The target was a copper-binding protein of the plastocyanin/azurin family, from Burkholderiaceae. Its site was a patch of loops where nonpolar side chains lay among polar and charged ones, and the binder was a nanobody of 113 residues. Every structure and binding effect described here came from computation, with no experiment behind it.

Target sequence: MQGHMQTQTQSPNAAVIRNFMFMPMAMTVKAGSTVTWKNLDGEPHTVVNDAGMFRSAALDQNDTYQFRFDKPGIYKIFCGIHPNMKQTITVQ

Starting nanobody: QVQLQESGGGLVQPGGSLRLSCAASGTISSISAMGWYRQAPGKERELVASIYRDGFTFYAESVEGRFTISRDNVKNTLYLQMNSLKPEDTAMYYCRDYFRNSWGQGTQVTVSS

Predicted structure:
């Protein structure tokens, strides 16, 4: 699929999980920000940092998870149930 | 497809122990990401414990230190060891395969004095 859809109208600290994807797949937030993920799929998903800094419980539809990013850096995210689902969060 | 069958429930006094089993069968090669849930009368189903492919475990605060989730990948069986049982643990207990989003039929645990 060429290009990403122009559907990223969420707040800068919000992400959703839909259609087995993190949306947006890449986001930038300020240090000290709390990011909220909401699972919109009927399937369960998790939010896991690949360096092991945090892991959510299994999120059912409409469940949310929050994490506060205090330290600048690049954080790689994946779903522990569906490991090919990935996201990058840049904290600056 | 996977079929999940729980067993090991029953009636037990407060402070007692039970071990639940969840046997997975069907067209599967292994179980990798699994959980135990429970539903008490009049309440929504809630997560009790999870185990993931890398061995990471999660426990609800209400059961941490008392319950232990484990699995046997040779037998494709998930376990929940429940110690120091309390009346508030009374519920129907379900196992779930997260990847296949499949549920078992449940096994009743009743803790009463």
């Amino acid at each position: 699929m060429q290009g990403h859809m122009q559907t990223q109208t969420q707040s800068p600290n919000a992400a959703v999980i839909r259609n087995f994807m993190f949306m947006p797949m890449a986001m930038t937030v300020k240090a000290g920000s709390t990011v909220t993920w909401k699972n919109l799929d009927g399937e369960p998903h998790t939010v896991v940092n690949d360096a092991g800094m945090f892991r959510s419980a299994a999120l059912d539809q409409n469940d949310t998870y929050q994490f506060r990013f205090d330290k600048p850096g690049i954080y790689k995210i994946f779903c522990g149930i569906h490991p090919n689902m990935k996201q990058t969060i840049t904290v600056q | 497809q996977v079929q999940l069958q729980e067993s090991g429930g029953g009636l037990v006094q407060p402070g007692g122990s039970l071990r639940l089993s969840c046997a997975a069968s069907g067209t599967i090669s292994s179980i990798s990401a699994m959980g135990w849930y429970r539903q008490a009368p009049g309440k929504e189903r809630e997560l009790v414990a999870s185990i993931y492919r890398d061995g990471f475990t999660f426990y609800a605060e209400s059961v941490e230190g008392r319950f232990t989730i484990s699995r046997d990948n040779v037998k494709n069986t998930l376990y929940l060891q429940m110690n120091s049982l309390k009346p508030e643990d009374t519920a129907m207990y379900y196992c779930r395969d997260y990847f296949r989003n499949s549920w078992g039929q449940g096994t009743q645990v009743t803790v009463s004095s």

Residues were numbered sequentially along each chain, without an antibody numbering scheme.

In the starting model, the nanobody's CDR2 loop placed Tyr52 against target Thr46, Phe56 against target Arg55 and Phe58 against target Ala57, while Asp54 formed a salt bridge with that same arginine. From CDR3, Arg96 paired with target Asp60, and Arg96, Tyr98 and Asn101 lay against target Pro44. The nanobody's Tyr98 and Phe99 covered target Ile81. This design served as the first running best.

## Variant 1

Y52R/F58L, both in CDR2, caused a large decrease in predicted affinity. Tyr52 had packed against target Thr46 and hydrogen-bonded to the backbone of target Ala58, while Phe58 had covered target Ala57. The variant could not be placed reliably on the target. An arginine near the target's own Arg55 may have been repelled, but the two edits could not be judged separately.

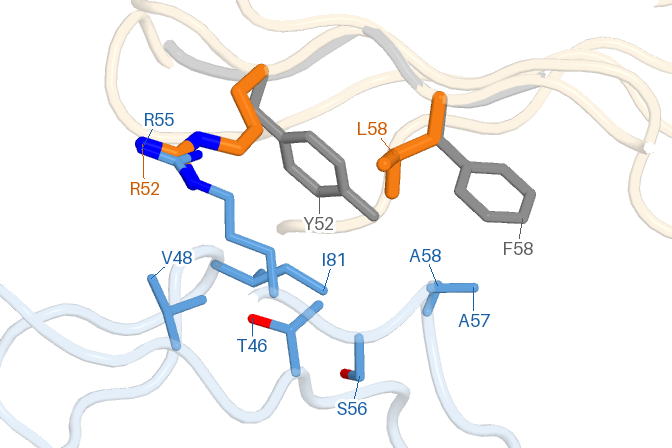
Y52R/F58L overlaid on the earlier pose near target Thr46, Arg55 and Ala57, with old side chains gray, new ones orange and target residues blue. Each close-up shows one of several predicted models, with close polar atoms joined by dashes; only those that persist from model to model count as bonds in the text.

## Variant 2

With D54Q/F58L, predicted affinity decreased sharply, and no dependable complex emerged. Glutamine can form hydrogen bonds, but it lacks the negative charge with which Asp54 had paired with target Arg55. That loss was a plausible cause, although F58L, shared with the previous variant, also remained a suspect.

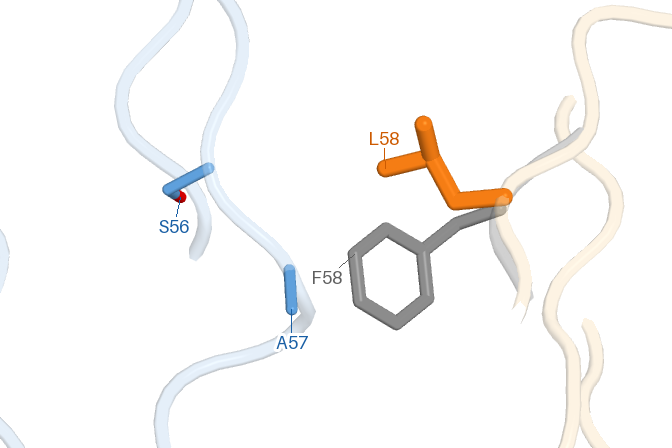
F58L overlaid on the earlier pose beside target Ser56 and Ala57.

## Variant 3

D54Y/Y98R brought a steep decrease in predicted affinity and left the binding position uncertain. The first edit removed the charge facing target Arg55. The second put a charge where a ring had packed against target Pro44, Ala58 and Ile81, nonpolar residues that offer little compensation for stripping water from an arginine.

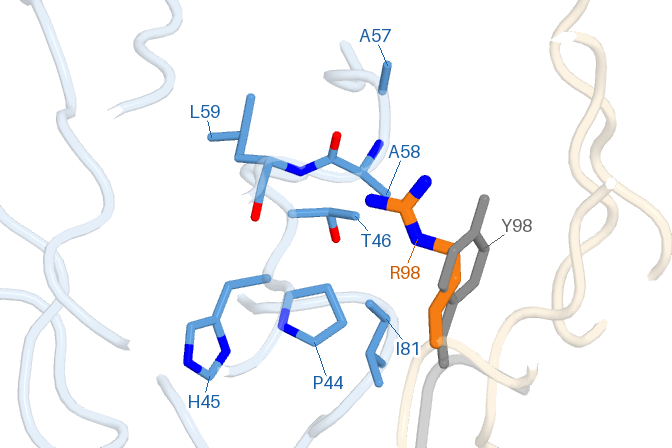
Y98R overlaid on the earlier pose among target Pro44, Ala58 and Ile81.

## Variant 4

A33L/F99Y increased predicted affinity. In CDR1, Ala33 had made no lasting contact, whereas the longer leucine reached target Ile81. Tyr99 kept the phenylalanine's packing against target Ile81 and His82. Nearby, the nanobody's Tyr52 traded its hydrogen bond to the target Ala58 backbone for one to Thr46, and gained packing on target Val48 and Arg55.

Fuller nonpolar cover of Ile81 may have helped, though neither edit was tested alone. Both were carried forward in the new running best.

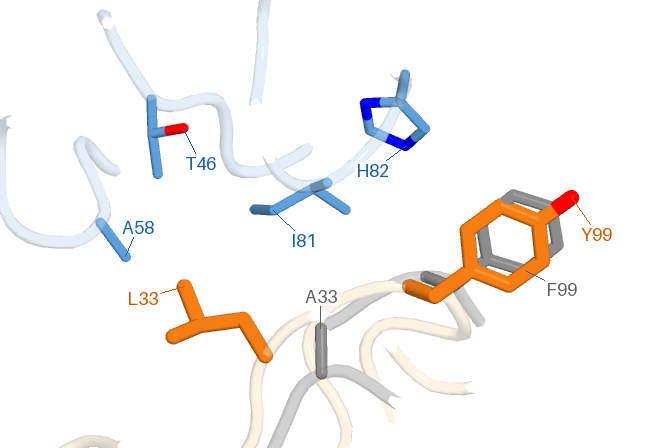
A33L/F99Y with target Thr46, Ala58, Ile81 and His82.

## Variant 5

Predicted affinity increased with F56Y/Y98L. Tyr56 lay against target Arg55 as the phenylalanine had, and Leu98 retained target Pro44 and Ile81 while giving up Ala58. The nanobody's Ser32 now met target Ile81 and its Leu47 met target Ala57, although Tyr52 and Phe58 each lost some contact.

Position 98 evidently did not require a ring, and the smaller leucine may have let its neighbors settle differently. The pair joined the running best, with the credit undivided.

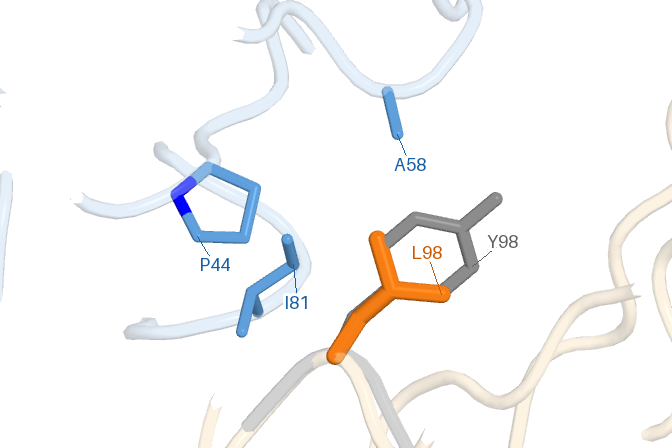
Y98L beside target Pro44, Ala58 and Ile81.

## Variant 6

S50N/F58I produced a large decrease in predicted affinity, with no trustworthy bound structure. Ser50 in CDR2 had made no consistent contact, while Phe58 had rested on target Ala57. The larger asparagine might have crowded the interface, but the earlier contacts did not reveal which edit was responsible.

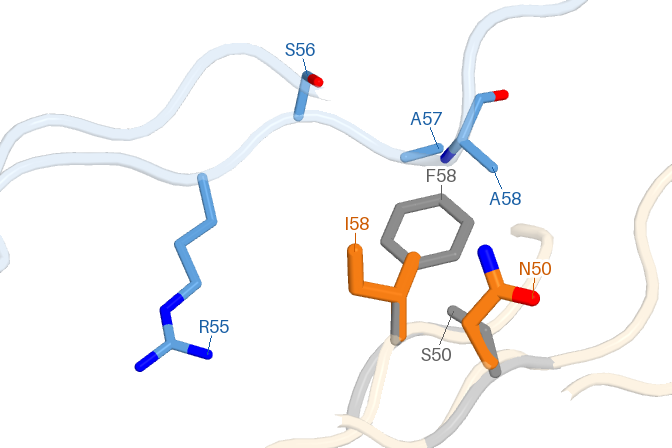
S50N/F58I overlaid on the earlier pose along target Arg55, Ser56, Ala57 and Ala58.

## Variant 7

For I31Y/R100S, the decrease in predicted affinity was large. Neither original residue had held the target steadily. Tyr31 in CDR1 reached target Pro83, while Ser100 in CDR3 stayed clear. Meanwhile, the nanobody's Ser32 lost its packing and backbone hydrogen bond with target Ile81, and Leu47 left target Ala57. The new contact may have come at the cost of shifting established ones.

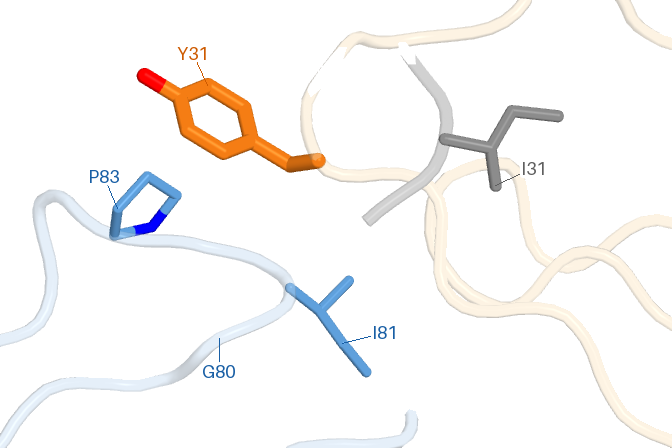
I31Y near target Gly80, Ile81 and Pro83, with the old binder overlaid on the new pose.

## Variant 8

L98P/Y99D decreased predicted affinity greatly, and the complex could not be modelled with confidence. Both original residues had covered target Ile81, with Leu98 also on target Pro44 and Tyr99 on target His82. Proline constrains the backbone and aspartate is short and charged, so both were probably poor replacements on this largely nonpolar surface.

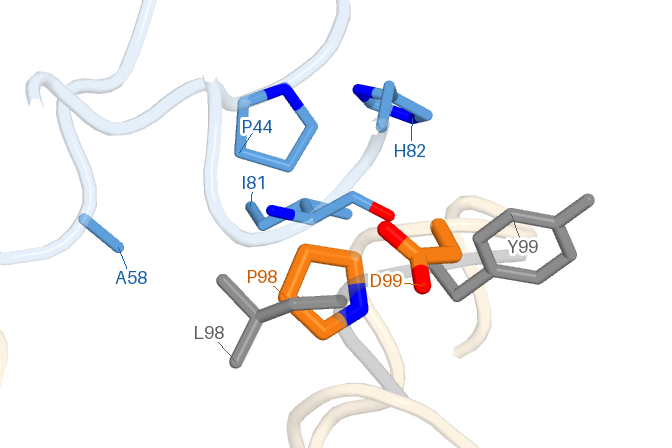
L98P/Y99D overlaid on the earlier pose near target Pro44, Ile81 and His82.

## Variant 9

A large decrease in predicted affinity followed Y52G/L98N, which had no reliable placement. Glycine removed the whole side chain that had hydrogen-bonded to target Thr46 and packed on target Arg55 and Gly80. Asparagine, though close to leucine in size, presented a polar amide to target Pro44 and Ile81. Either change could have undermined the interface.

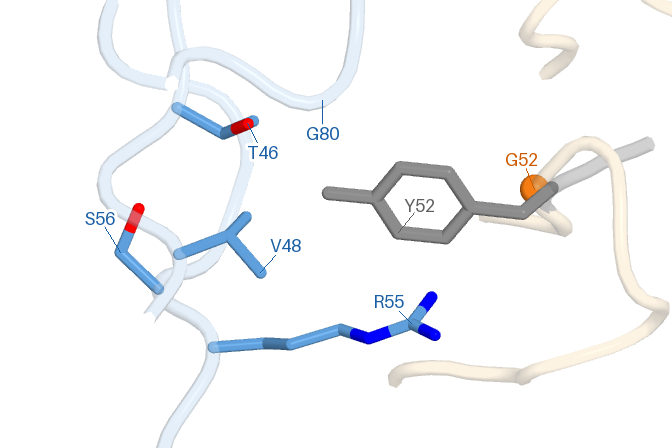
Y52G overlaid on the earlier pose near target Thr46, Arg55 and Gly80.

## Variant 10

Y56V/N101T led to a sharp decrease in predicted affinity. Val56 still touched target Arg55, but without an aromatic face to lay against it. Thr101 only grazed target Glu43, where Asn101 had packed on target Pro44.

The nanobody's Ser32 moved its hydrogen bond from the target's Ile81 backbone to that of Gly80, and Leu47 lost target Ala57. New contacts, from Leu33 to target Ala58 and Tyr37 to target Asp60, apparently did not compensate.

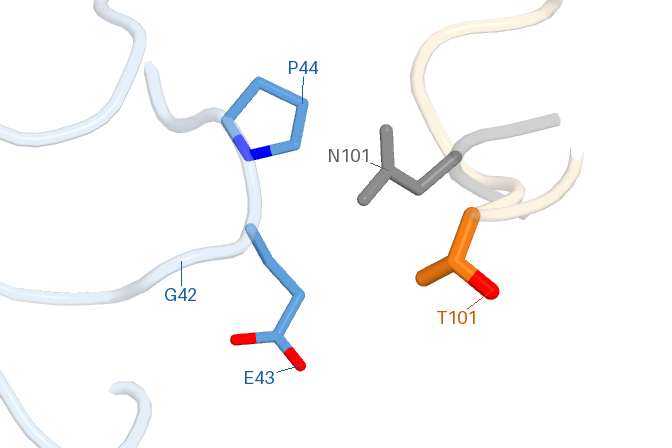
N101T beside target Gly42, Glu43 and Pro44.

## Variant 11

Predicted affinity decreased steeply with I31S/Y99R, and no convincing complex was found. Ile31 had lacked a stable target contact, whereas Tyr99 had packed against target Ile81 and His82. Exchanging that ring for a flexible, charged chain was the likelier cause, although an effect of Ser31 on the shape of CDR1 could not be excluded.

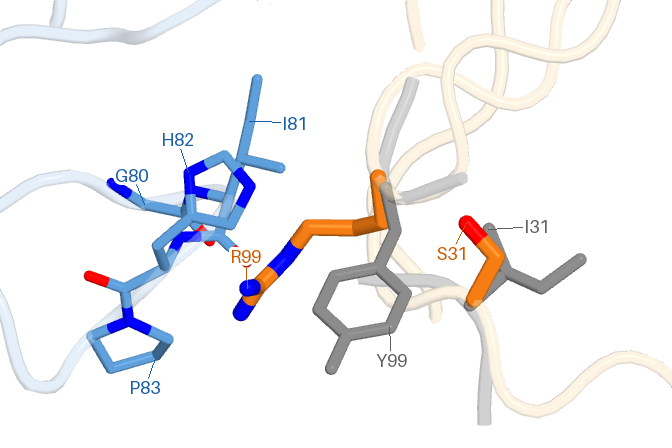
I31S/Y99R overlaid on the earlier pose near target Gly80, Ile81, His82 and Pro83.

## Variant 12

D54Y/L98M resulted in a large decrease in predicted affinity and an unresolved binding position. Methionine preserved the nonpolar character of the leucine that had met target Pro44 and Ile81, while tyrosine could not form the salt bridge to target Arg55. Together with the earlier edits of Asp54, this suggested that its charge mattered, without clearing methionine.

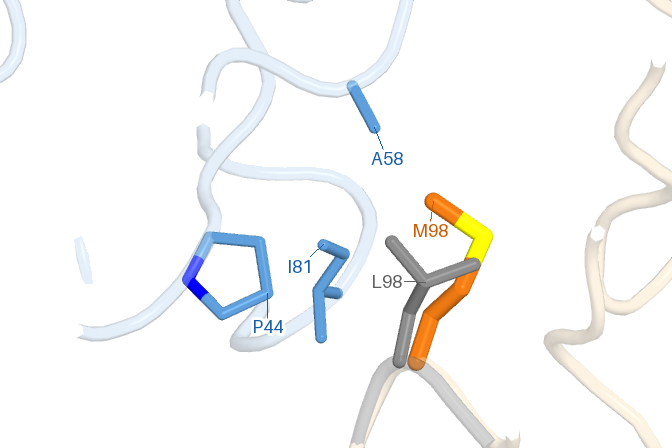
L98M overlaid on the earlier pose among target Pro44, Ala58 and Ile81.

## Variant 13

With F58Y/Y99R came a large decrease in predicted affinity, and the model gave no secure placement. F58Y added only a hydroxyl to the ring on target Ala57, while Y99R removed the ring on target Ile81 and His82. Arginine at position 99 had now fared poorly with different partner edits, strengthening the inference that it suited this surface badly.

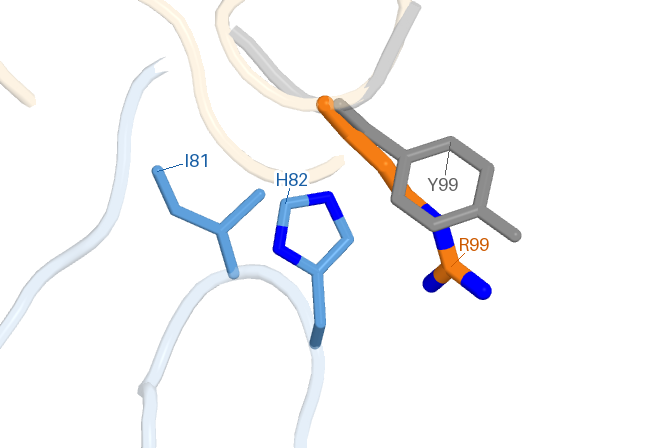
Y99R overlaid on the earlier pose beside target Ile81 and His82.

## Variant 14

Y56L/L98T sharply decreased predicted affinity, leaving the bound arrangement in doubt. Like valine before it, leucine at position 56 offered target Arg55 no aromatic ring. Threonine at position 98 was shorter and more polar than the leucine that had spanned target Pro44 and Ile81. Poorer packing at either position could have explained the result.

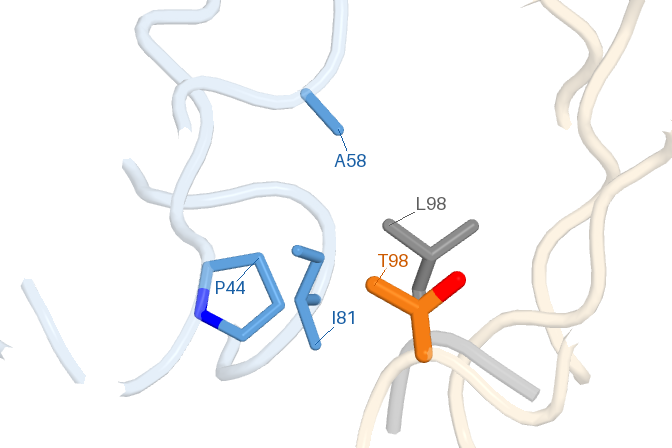
L98T with target Pro44, Ala58 and Ile81.

## Variant 15

T57A/F58I gave an increase in predicted affinity. The nanobody's residue 57 made no persistent target contact before or after, but Ile58 packed on target Ser56 as well as target Ala57. In the framework, Tyr37 gained packing and a hydrogen bond with target Asp60, and Leu47 shifted from target Ala57 to target Ala58. The nanobody's Ser32 let go of target Ile81.

The compact isoleucine may have helped the framework seat against the target. Its presence here also pointed to S50N as the trouble in variant 6, though T57A prevented a clean comparison. Both edits entered the running best.

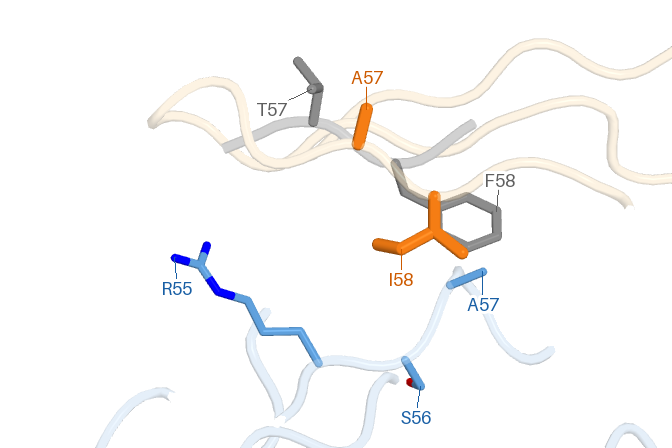
T57A/F58I along target Arg55, Ser56 and Ala57.

## Variant 16

I58W/N101S decreased predicted affinity by a large margin. Trp58 kept target Ala57 but lost target Ser56, and Ser101 merely brushed target Pro44, as the asparagine had in the running best. The nanobody's Ser50 lost its packing on target Ala57 and its hydrogen bond to the target Ala58 backbone, while Tyr52 gave up packing on target Thr46 and gained target Gly80. The bulky indole may have pushed CDR2 out of position.

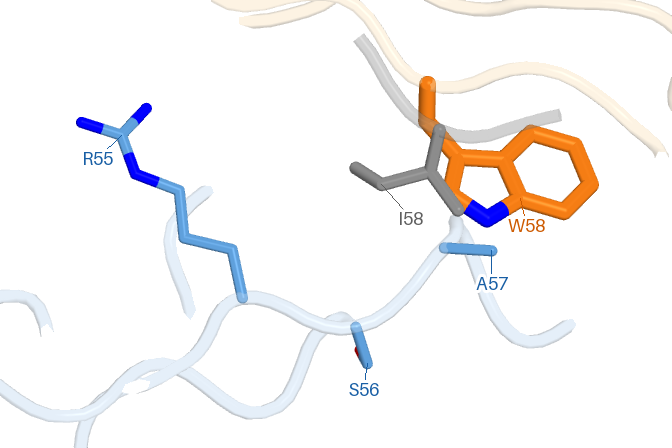
I58W beside target Arg55, Ser56 and Ala57.

## Variant 17

Predicted affinity decreased greatly with L33F/D54P, for which no reliable complex was obtained. Phenylalanine brought more bulk to the spot where Leu33 had met target Ile81. Proline removed the salt bridge to target Arg55 and may also have distorted CDR2. Since every replacement of Asp54 had fared poorly, this result said little about phenylalanine itself.

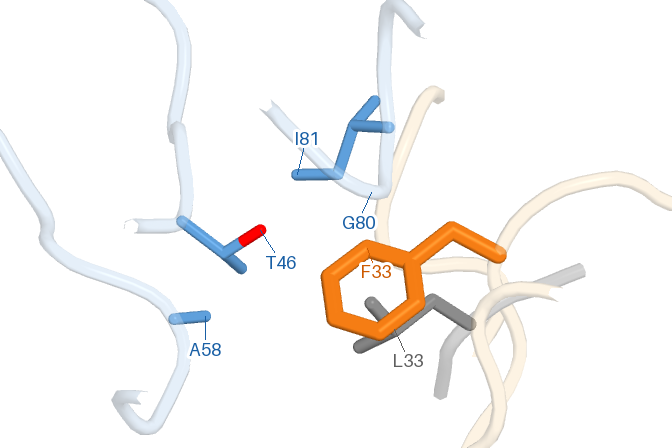
L33F overlaid on the earlier pose near target Thr46, Ala58, Gly80 and Ile81.

## Variant 18

L33D/Y52E caused a steep decrease in predicted affinity, with no well-defined placement. Leu33 had packed on target Ile81. Tyr52 had packed on target Thr46, Val48 and Arg55, and hydrogen-bonded to the target's Thr46 and Ser56 backbone. Neighboring carboxylates were probably costly to bury here, even with the target's positive Arg55 close by.

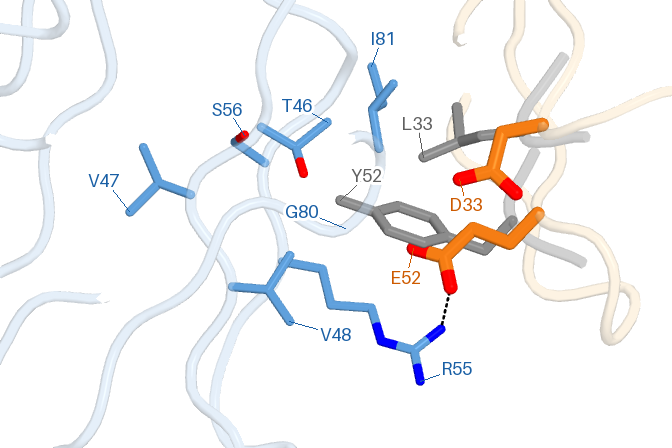
L33D/Y52E overlaid on the earlier pose near target Thr46, Val48, Arg55 and Ile81.

## Variant 19

L33E/Y52H decreased predicted affinity. Glu33 still packed on target Ile81, perhaps through the nonpolar stem of its side chain. His52 hydrogen-bonded to the target Gly80 backbone but reproduced none of the tyrosine's contacts. The nanobody's Asn101 gained packing on target Pro44, while Tyr37 lost target Asp60 and Leu47 lost target Ala58. Keeping a ring and some packing may have made this decrease milder than the previous one.

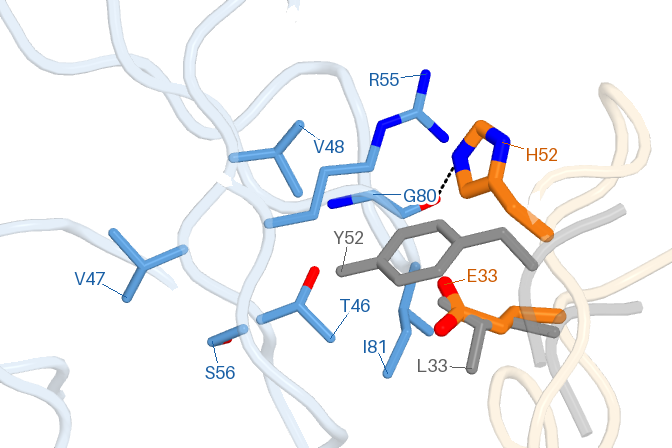
L33E/Y52H near target Thr46, Arg55, Gly80 and Ile81.

## What the predictions favored

The best design overall was variant 15, which carried A33L/F56Y/T57A/F58I/Y98L/F99Y. Its modelled interface was confident, and its predicted affinity showed a large increase over the start.

Final nanobody: QVQLQESGGGLVQPGGSLRLSCAASGTISSISLMGWYRQAPGKERELVASIYRDGYAIYAESVEGRFTISRDNVKNTLYLQMNSLKPEDTAMYYCRDLYRNSWGQGTQVTVSS

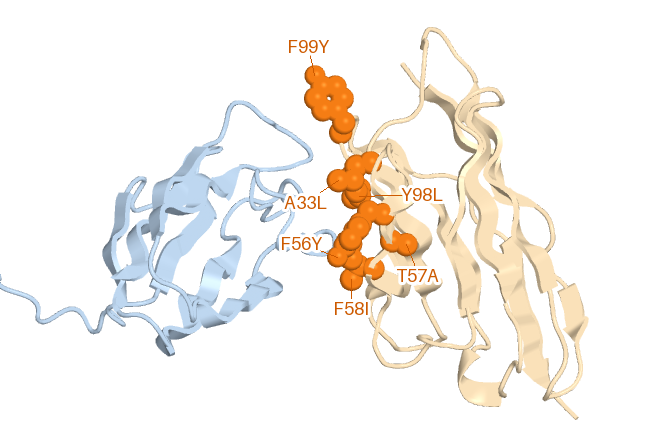
The whole final complex, with the target pale blue, the binder pale orange and the side chains that differ from the start as orange spheres.

Because edits came in pairs, the preferences at single positions remained inferences. Around target Pro44, Ile81 and His82, the predictions favored nonpolar packing, supplied by the nanobody's Leu33 and Leu98 and the ring of Tyr99. At target Arg55, they favored the negative charge of Asp54 with an aromatic residue at position 56. The nanobody's Tyr52 supplied both a broad ring and hydrogen bonding near target Thr46.

Along target Ser56, Ala57 and Ala58, the favored arrangement had a small serine at binder position 50 and a compact isoleucine at 58, supported by framework Leu47. Target Asp60 was met by the charge of Arg96 and a hydrogen bond from Tyr37, though neither of these was varied.

The predictions argued against charged or small polar residues at binder positions 33, 98 and 99, against extra bulk at 50 or tryptophan at 58, and against giving up the charge of Asp54 or the rings of Tyr52 and Tyr56.